# Shaping an antibody against a tetratricopeptide repeat protein

An exposed phenylalanine sits at the heart of this site, between an acidic helix and a turn rich in small residues. The target is a tetratricopeptide repeat group 5 domain-containing protein from Ilumatobacter, possibly just one domain of it.

Target sequence: MNVVDTEIAELRSEVERNPNDSFLRCNLAQLLASVGDHQAAMLHLGAAMQHARGPVAAGCVVAAIRIVTDDYARLWQLPAPSPDVALLSA

Starting antibody Fv: VH: EVQLVESGGGVVQPGGSLRLSCVASGFSRYHRNMNWVRQAPGKGLEWVAFVMNSPDVKYYAESVRGRFTISRDDSKNTVFLQMDSLRPEDTAIYYCAKFATGAELQGSVQTLHHWGQGTLVTVSS VL: QSALTQPASVSGSPGQSITISCTGTSSDIGGYDFVSWYRQHPGEAPKAIIFDVSKRPSGISNRFSGSKFGNTASLTISGLQAEDEADYYCAADSDGYQLLFGGGTKVTVL

Folding the sequences together gives this model.
């Protein structure tokens, strides 16, 4: 099992033990996107948003959604996402 | 077993610069946040800055925005606070602090559970 | 001029209960259940004693309890002991991605 697959497996285990940890889900989603599994990445980000219980956590989830959607758009050579970027301060 | 150690404090003149370091040890590599919190002599706590990797997110207190820059070097488990254009009111003990993991605090992840012992910054002419 | 308002000091005798208030706005304490309390003994780093309004980290005595009503959170220390003499800070997340602290309360055991 390569390094990225090992990290994904470890993070899945961490998320199973801590399902409300939005920071762990954001980390896992970015690793899943890095191996092309953007569907699974977005499922974790959806759950992270439901469990984000404050503006710091919510801001981190929004940033992760932006990164994963931009990565998906770049892979498929789609137009950049909307100008909501001003809210995230890229 | 976990530990946070700050360094880089010292005495500087107004308008000067300092770079603080926070070395983390014993933490999971997935525990990727850090905060800086300062305390002026005889005063209370003031949050200064936040950084997270994956995603790359940085937040700053309004009192330091544009003057301070938080950054990290993951290869050294180190977070930095670059402080420029220092003012006498920046005089404080600077702590680095990490949020708890969900395993540590019953699913809560926004409480500063881990603290270093602080490094003193004095801005004086 | 802290974002959250605490009394400057509170005192009590050994064995009594004391309560420290922490008042914010609907954009922080009133809007979220992310109030925490930190104890700081002289010369030491702060230590979290209450999180998520009313929960205690492992190892924190059940003499410490927290609550909130509206925009005001409260920390109660029952069975006051000499080691409780310290500074106490509330903290809350706010709109605008800020972590807010209270000005701190010095607890004196008489």
């Amino acid at each position: 099992m390569n390094v990225v697959d090992t990290e994904i497996a470890e993070l899945r285990s961490e998320v199973e033990r801590n399902p409300n940890d939005s920071f762990l889900r954001c980390n896992l989603a970015q690793l899943l996107a890095s191996v092309g599994d953007h569907q699974a990445a977005m499922l974790h980000l959806g759950a992270a948003m439901q469990h984000a219980r404050g503006p710091v956590a919510a801001g981190c989830v929004v940033a992760a959604i932006r990164i994963v959607t931009d990565d998906y758009a770049r892979l498929w050579q789609l137009p950049a996402p909307s100008p909501d970027v001003a809210l995230l301060s890229a | 077993e976990v530990q946070l150690v700050e360094s880089g404090g010292g005495v500087v003149q107004p308008g000067g610069s300092l770079r603080l370091s926070c070395v983390a040890s014993g933490f999971s590599r997935y525990h990727r946040n850090m905060n800086w919190v300062r305390q002026a002599p005889g005063k209370g706590l003031e949050w200064v800055a936040f950084v997270m990797n994956s995603p790359d997110v940085k937040y700053y207190a309004e009192s330091v925005r544009g003057r301070f820059t938080i950054s990290r070097d993951d290869s050294k488990n180190t977070v930095f606070l670059q402080m420029d254009s220092l003012r006498p009111e920046d005089t404080a003990i600077y702590y680095c602090a990490k949020f708890a993991t969900g395993a540590e605090l019953q699913g809560s992840v926004q409480t500063l559970h881990h603290w270093g012992q602080g490094t003193l910054v004095t801005v004086s002419s | 001029q802290s974002a959250l308002t605490q009394p400057a000091s509170v005192s009590g005798s050994p064995g009594q209960s004391i309560t420290i208030s922490c008042t914010g706005t609907s954009s922080d304490i009133g809007g979220y259940d992310f109030v925490s309390w930190y104890r700081q003994h002289p010369g030491e780093a702060p230590k979290a004693i209450i999180f998520d309004v009313s929960k205690r980290p492992s190892g924190i005595s059940n003499r410490f309890s927290g609550s909130k009503f509206g925009n005001t959170a409260s920390l109660t220390i029952s069975g006051l002991q000499a080691e409780d003499e310290a500074d106490y800070y509330c903290a809350a997340d706010s709109d605008g991605y800020q972590l807010l602290f209270g000005g701190g309360t010095k607890v004196t055991v008489l």

All structures and binding effects here come from computation, not measurement. Antibody residues are marked HC (heavy chain) or LC (light chain) and numbered sequentially along each chain; unmarked residues belong to the target.

## Around the central phenylalanine

Problem 1. HC Tyr30 hydrogen-bonds to Glu10, HC Pro55 touches Ala63 and Ala64, and LC Tyr32 and LC Tyr97 meet target Pro55. What follows from HC Tyr30Arg/Pro55Leu with LC Tyr32Ile/Tyr97Glu?

Solution. Predicted binding is much weaker, and no reliable complex emerges. Removing three aromatic rings probably costs packing, though no single mutation can be blamed.

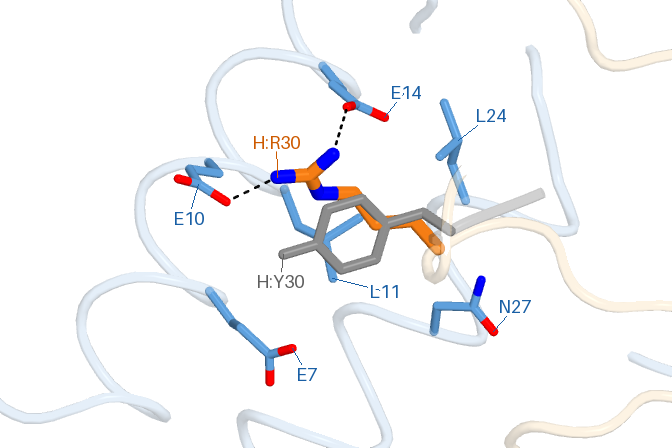
HC Tyr30Arg near Glu7, Glu10 and Leu11, with the old side chain gray, the new orange and target residues blue. In every panel, a dashed line is a polar contact in that particular model; the text counts only contacts that most of the models share.

Problem 2. In CDR-H2, HC Met52 rests against Phe23 and Cys60, and HC Ser54 against Asn27. How does HC Met52Ile/Ser54Ala fare?

Solution. It becomes the running best, with stronger predicted binding. Isoleucine keeps both nonpolar partners, and alanine adds a backbone hydrogen bond with Asn27, suggesting a better-seated loop.

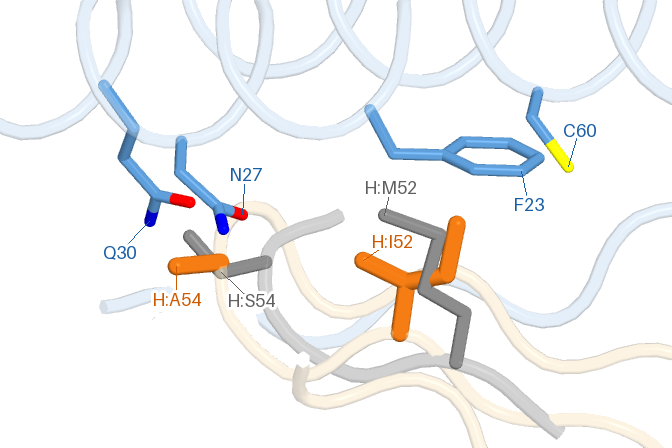
HC Met52Ile/Ser54Ala with Phe23, Asn27 and Cys60.

Problem 3. HC Ile52 now contacts Phe23 and Cys60, while LC Ser94 grazes target Pro55. What do HC Ile52Thr and LC Ser94Asn do?

Solution. Predicted binding weakens. Threonine hardly reaches either partner, and asparagine remains peripheral. A smaller, more polar residue probably covers this hydrophobic patch poorly.

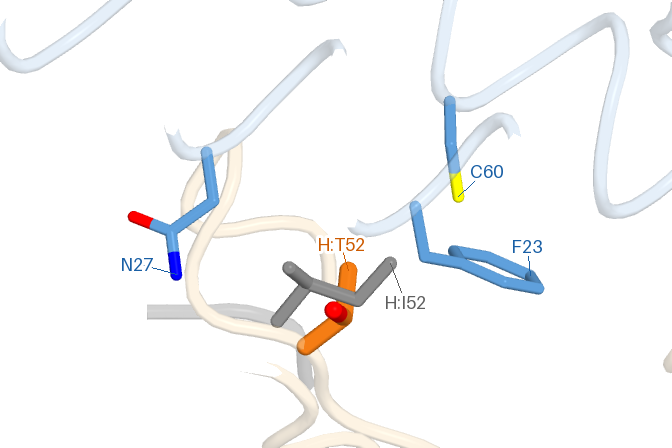
HC Ile52Thr with Phe23, Asn27 and Cys60.

Problem 4. HC Tyr30 hydrogen-bonds to Glu10, and HC Pro55 lies against Cys26, Ala64 and Ile67. How does HC Tyr30His/Pro55Trp compare?

Solution. The variant has weaker predicted binding. Histidine keeps Leu11 but loses the Glu10 bond, while tryptophan reaches Gln30 and Val68. Hydrogen bonds from HC Ala54 and LC Asp93 also disappear, perhaps because the bulky ring unsettles the fit.

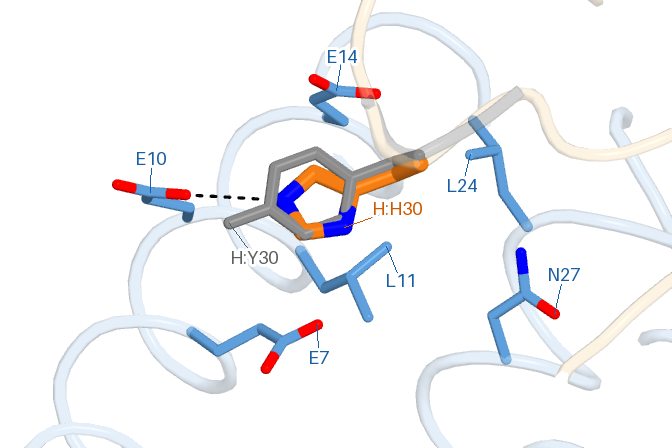
HC Tyr30His with Glu7, Glu10, Leu11 and Glu14.

## The CDR3 loops and the target's turn

Problem 5. HC Val109 touches Phe23, while LC Asp93 lines Gly54 through Val56 and hydrogen-bonds to the Val56 backbone. What happens with HC Val109Leu and LC Asp93Ser?

Solution. Predicted binding is far weaker, and the antibody cannot be placed with confidence. Leucine may crowd Phe23, or serine may be too short to reach the backbone.

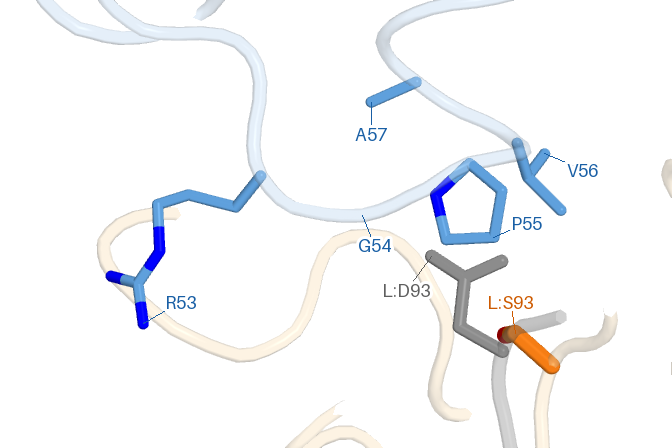
LC Asp93Ser with Gly54, Pro55 and Val56.

Problem 6. HC Gln110 hydrogen-bonds to the Arg53 backbone, and HC His113 has no lasting target contact. What is the effect of HC Gln110Asn/His113Ala?

Solution. Stronger predicted binding makes this the running best. Asparagine preserves the bond, and the HC Gly107 backbone gains another to Arg53. The shorter amide may draw CDR-H3 closer, although alanine could contribute indirectly.

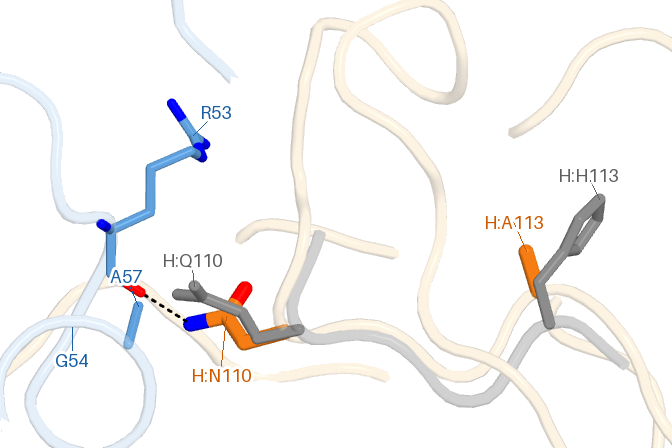
HC Gln110Asn/His113Ala with Arg53, Gly54 and Ala57.

## The acidic helix

Problem 7. HC Arg29 in CDR-H1 forms a salt bridge with Glu10, while HC Thr111 lacks a steady partner. Where does HC Arg29Lys/Thr111Val lead?

Solution. Predicted binding is weaker. Lysine retains the bridge and valine stays unengaged, but the bond from HC Gly107 to Arg53 goes, possibly reflecting a change in CDR-H3 shape.

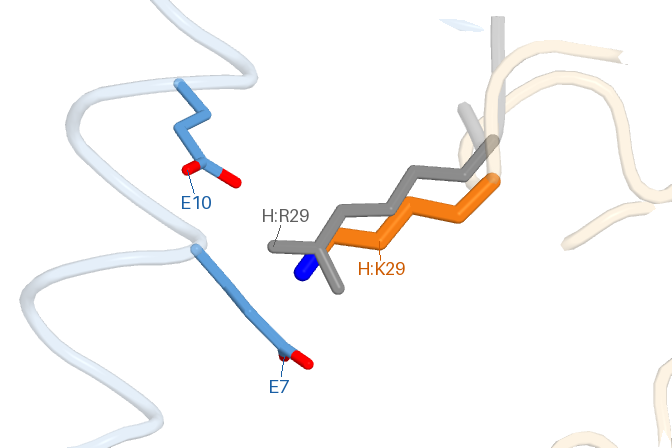
HC Arg29Lys with Glu7 and Glu10.

Problem 8. HC Arg29 still pairs with Glu10, and HC Ile52 with Phe23 and Cys60. What about HC Arg29Lys/Ile52Met?

Solution. Predicted binding strengthens, and both mutations are kept. In a shifted pose, lysine bridges to Glu7, methionine holds Phe23, and HC Tyr30 gains a Glu7 hydrogen bond and packing against Leu24 and Asn27. Given variants 2 and 7, the benefit probably depends on the combination and its new placement.

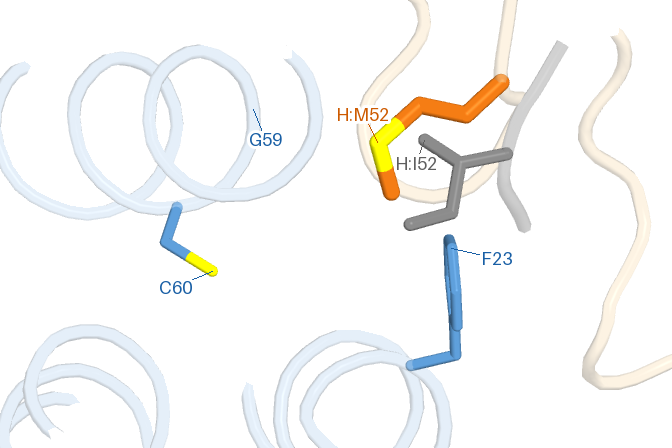
HC Ile52Met with Phe23, Gly59 and Cys60.

## CDR-H2 and CDR-L3

Problem 9. Neither HC Lys58 nor LC Gly96 consistently touches the target. What comes of HC Lys58Gln with LC Gly96Ser?

Solution. Predicted binding is essentially unchanged, so the running best stays. Neither replacement engages the target, which likely explains the indifference.

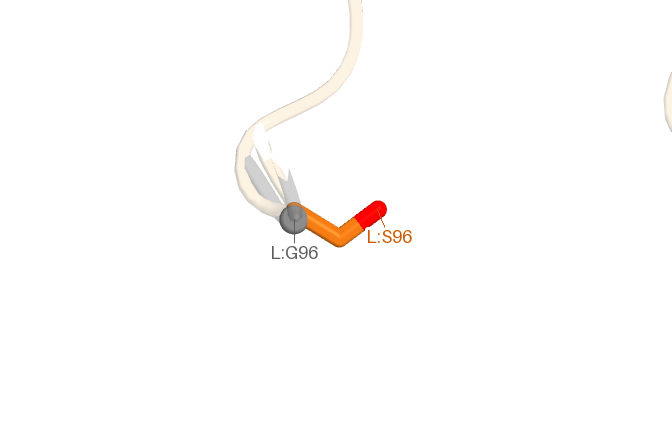
LC Gly96Ser, with no target residue close enough to draw.

Problem 10. HC Ala54 touches Asn27, and LC Tyr97 lies across Ala57, Ala58 and Val61. How do HC Ala54Asn and LC Tyr97Glu perform?

Solution. They give much weaker predicted binding. Asparagine hydrogen-bonds to Gln30, but glutamate only skims the target, and the pose moves. A carboxylate seems a poor substitute for a ring on this nonpolar surface.

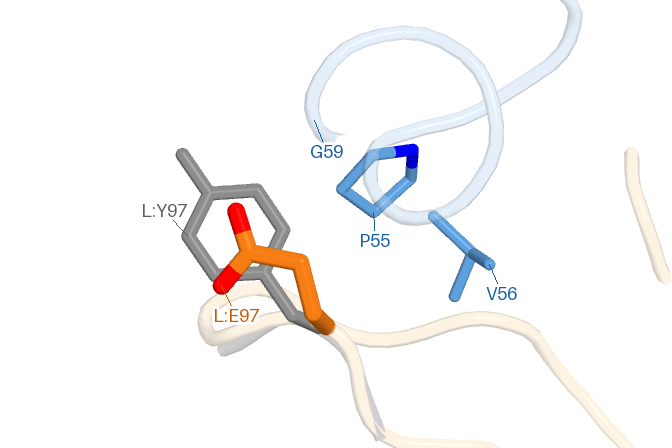
LC Tyr97Glu with Pro55, Val56 and Gly59, the old binder overlaid on the new pose.

## Between CDR-H1 and CDR-L3

Problem 11. HC Asn33 contacts Phe23, and LC Ser94 shares a backbone hydrogen bond with Gly54. What results from HC Asn33Leu with LC Ser94Thr?

Solution. Predicted binding weakens sharply. Leucine still meets Phe23, but the pose shifts and the bonds to Gly54 and Glu7 break. Either leucine's bulk or threonine's branching may disturb a close fit.

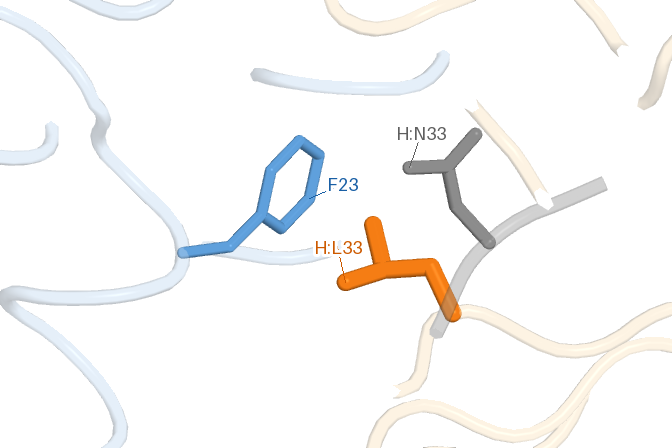
HC Asn33Leu beside Phe23.

Problem 12. HC His31 hydrogen-bonds to Asp21 and touches Phe23 and Leu24, while LC Leu99 meets target Pro55. How do HC His31Phe and LC Leu99Trp fare?

Solution. Far weaker binding is predicted. The antibody shifts, and neither new ring finds steady contact. Phenylalanine cannot supply histidine's hydrogen bond, and tryptophan may be too large.

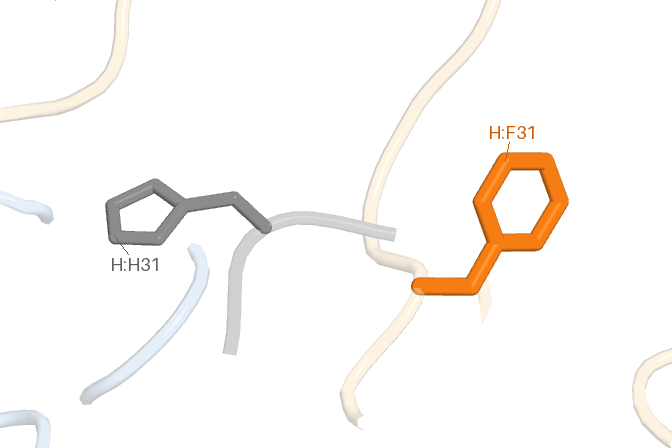
HC His31Phe, the old binder overlaid on the new pose, with no target residue near enough to draw.

Problem 13. HC Tyr30 hydrogen-bonds to Glu7 and contacts Leu11, Leu24 and Asn27, while HC Asp56 brushes Arg66. What does HC Tyr30Phe/Asp56Glu change?

Solution. Predicted binding stays about level, and the variant is not kept. In a shifted pose, phenylalanine touches Glu10 and Leu11, glutamate grazes Ile67, and HC Lys29 switches to Glu10. These alternative contacts may offset the missing hydroxyl.

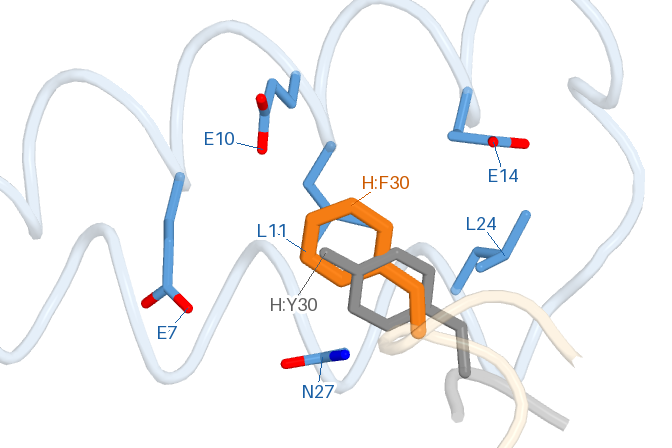
HC Tyr30Phe with Glu7, Glu10 and Leu11.

## The turn and the helix beyond it

Problem 14. HC Phe50 covers target Pro55 and Val56, and LC Tyr97 covers Ala57, Ala58 and Val61. What follows from HC Phe50His with LC Tyr97His?

Solution. Predicted binding is much weaker. As the pose moves, LC His97 hydrogen-bonds to the target's Pro55 backbone, but HC His50 only brushes Cys60. Smaller, polar rings probably suit this hydrophobic stretch less well.

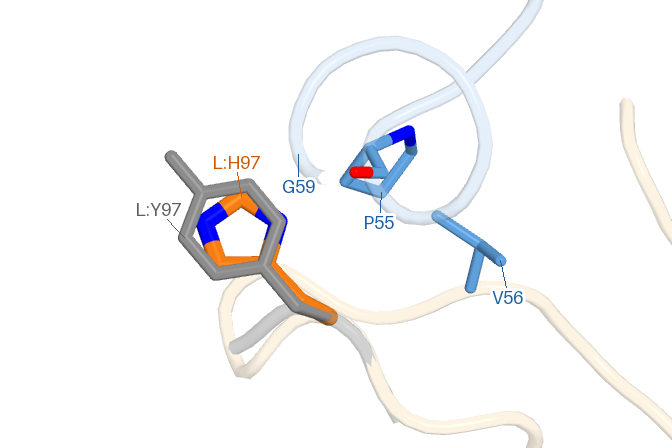
LC Tyr97His with Pro55, Val56 and Gly59, the old binder overlaid on the new pose.

Problem 15. HC Tyr30 bonds to Glu7, LC Tyr32 leans on Arg53, LC Asp95 grazes it, and LC Tyr97 reaches Val61. What about HC Tyr30Asp with LC Tyr32Glu/Asp95Leu/Tyr97Phe?

Solution. The result is far weaker predicted binding, although LC Glu32 gains a salt bridge with Arg53. LC Leu95 finds no partner, and LC Phe97 keeps Ala57 and Ala58 but loses Val61. HC Asp30 lands near Glu14, making charge repulsion a plausible contributor.

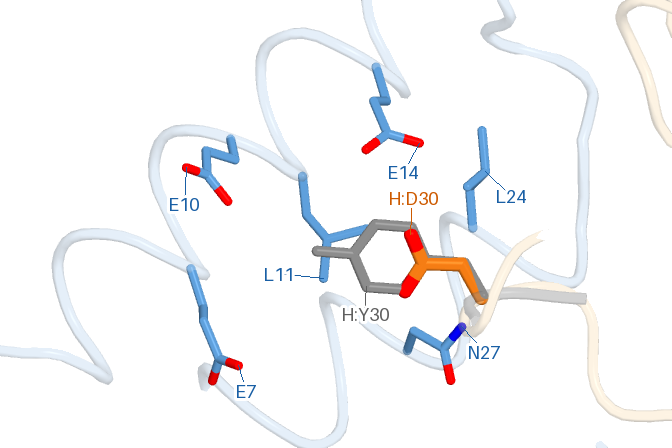
HC Tyr30Asp with Glu7, Glu14 and Leu24.

Problem 16. HC His31 bonds to Asp21, and LC Tyr97 spans Ala57, Ala58 and Val61. How do HC His31Val and LC Tyr97Ile compare?

Solution. Predicted binding weakens, and the antibody docks differently. Valine has no steady contact, while isoleucine meets Gly59 and Leu88. Hydrophobicity alone apparently cannot replace this pair of rings.

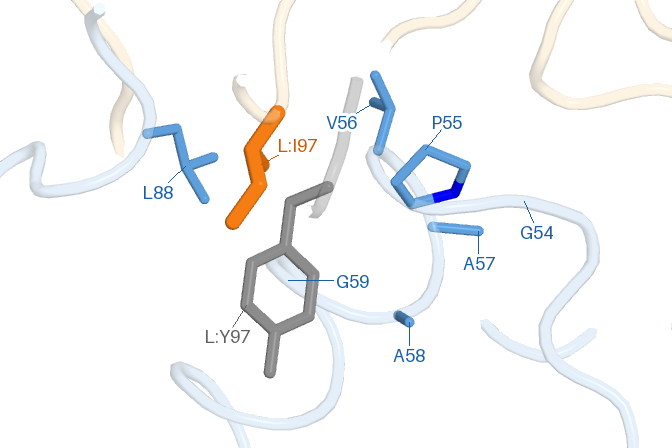
LC Tyr97Ile with Ala57, Ala58, Gly59 and Leu88.

Problem 17. HC Asn110 and LC Ser94 hydrogen-bond to the backbones of His51 and Gly54, respectively; HC Lys58 and HC Thr111 lack steady partners. What happens with HC Lys58Gln/Asn110Gln/Thr111Val and LC Ser94Asp?

Solution. Predicted binding is stronger, giving a new running best. HC Gln110 bonds to the Arg53 backbone and touches Ala52 and Val56, LC Asp94 keeps the Gly54 bond, and the other two remain unengaged. Glutamine's reach may suit the pose adopted since variant 8, though its contribution is not isolated.

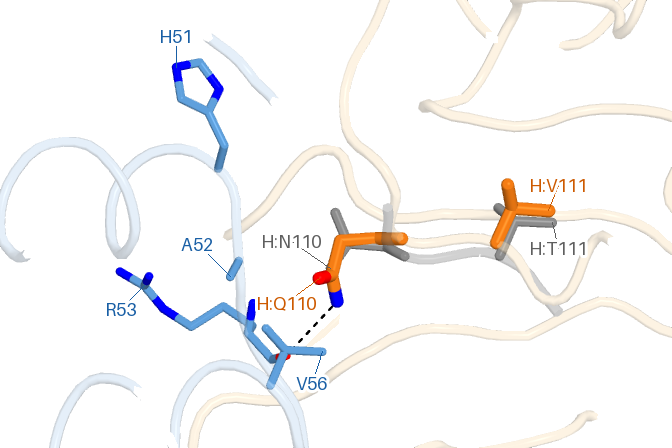
HC Asn110Gln/Thr111Val with His51, Ala52, Arg53 and Val56.

Problem 18. HC Tyr30 now hydrogen-bonds to Glu7 and Glu10, while LC Tyr97 still covers Ala57, Ala58 and Val61. What do HC Tyr30Phe and LC Tyr97Glu yield?

Solution. Much weaker binding is predicted. The pose shifts, phenylalanine touches Glu10, Leu11 and Glu14, and glutamate scarcely reaches the turn. Since variant 13 tolerates HC Tyr30Phe, LC Tyr97Glu is the likelier cause.

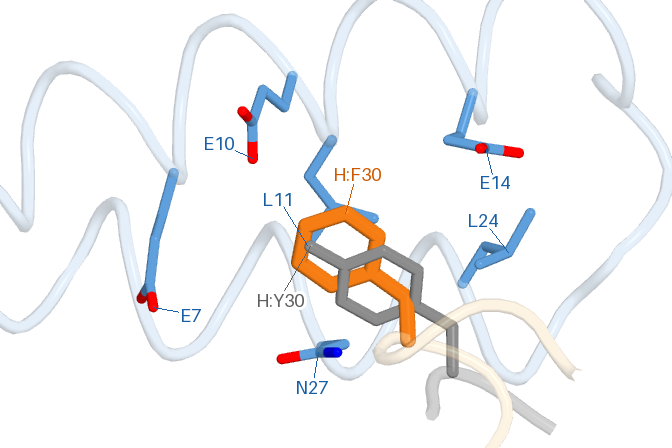
HC Tyr30Phe with Glu7, Glu10, Leu11 and Glu14.

## The whole interface

Variant 17 is the overall best, with far stronger predicted binding than the start. It carries HC Arg29Lys/Ser54Ala/Lys58Gln/Thr111Val/His113Ala and LC Ser94Asp.

Its sequence: VH: EVQLVESGGGVVQPGGSLRLSCVASGFSKYHRNMNWVRQAPGKGLEWVAFVMNAPDVQYYAESVRGRFTISRDDSKNTVFLQMDSLRPEDTAIYYCAKFATGAELQGSVQVLAHWGQGTLVTVSS VL: QSALTQPASVSGSPGQSITISCTGTSSDIGGYDFVSWYRQHPGEAPKAIIFDVSKRPSGISNRFSGSKFGNTASLTISGLQAEDEADYYCAADDDGYQLLFGGGTKVTVL

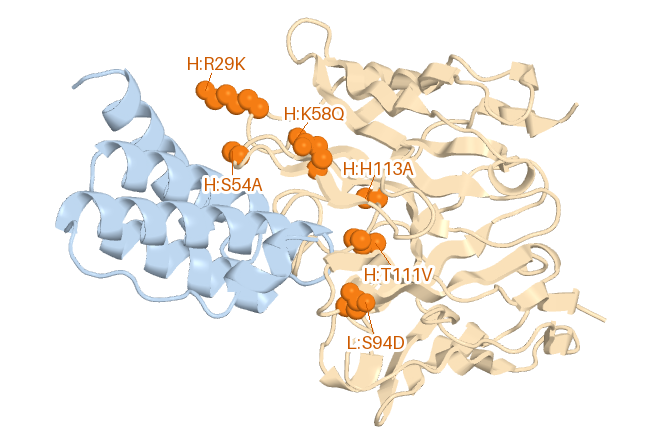
The final complex, target pale blue and binder pale orange, with side chains that differ from the start as orange spheres.

The predictions favor hydrophobic cover for Phe23, supplied by HC Phe50, HC Phe99, HC Val109 and methionine or isoleucine at HC position 52. Beside it, they favor hydrogen-bonding HC His31 at Asp21, while the acidic helix suits a positive charge at HC position 29 and tyrosine or phenylalanine at HC position 30. The turn offers its backbone to an amide at HC position 110 and to the main chain at LC position 94, and the adjoining nonpolar patch suits LC Tyr97.

Because mutations come in groups, individual preferences remain inferences. On that basis, the predictions disfavor acids at HC position 30 or LC position 97, smaller polar residues at HC positions 50 and 52, and extra bulk around Phe23 or target Pro55.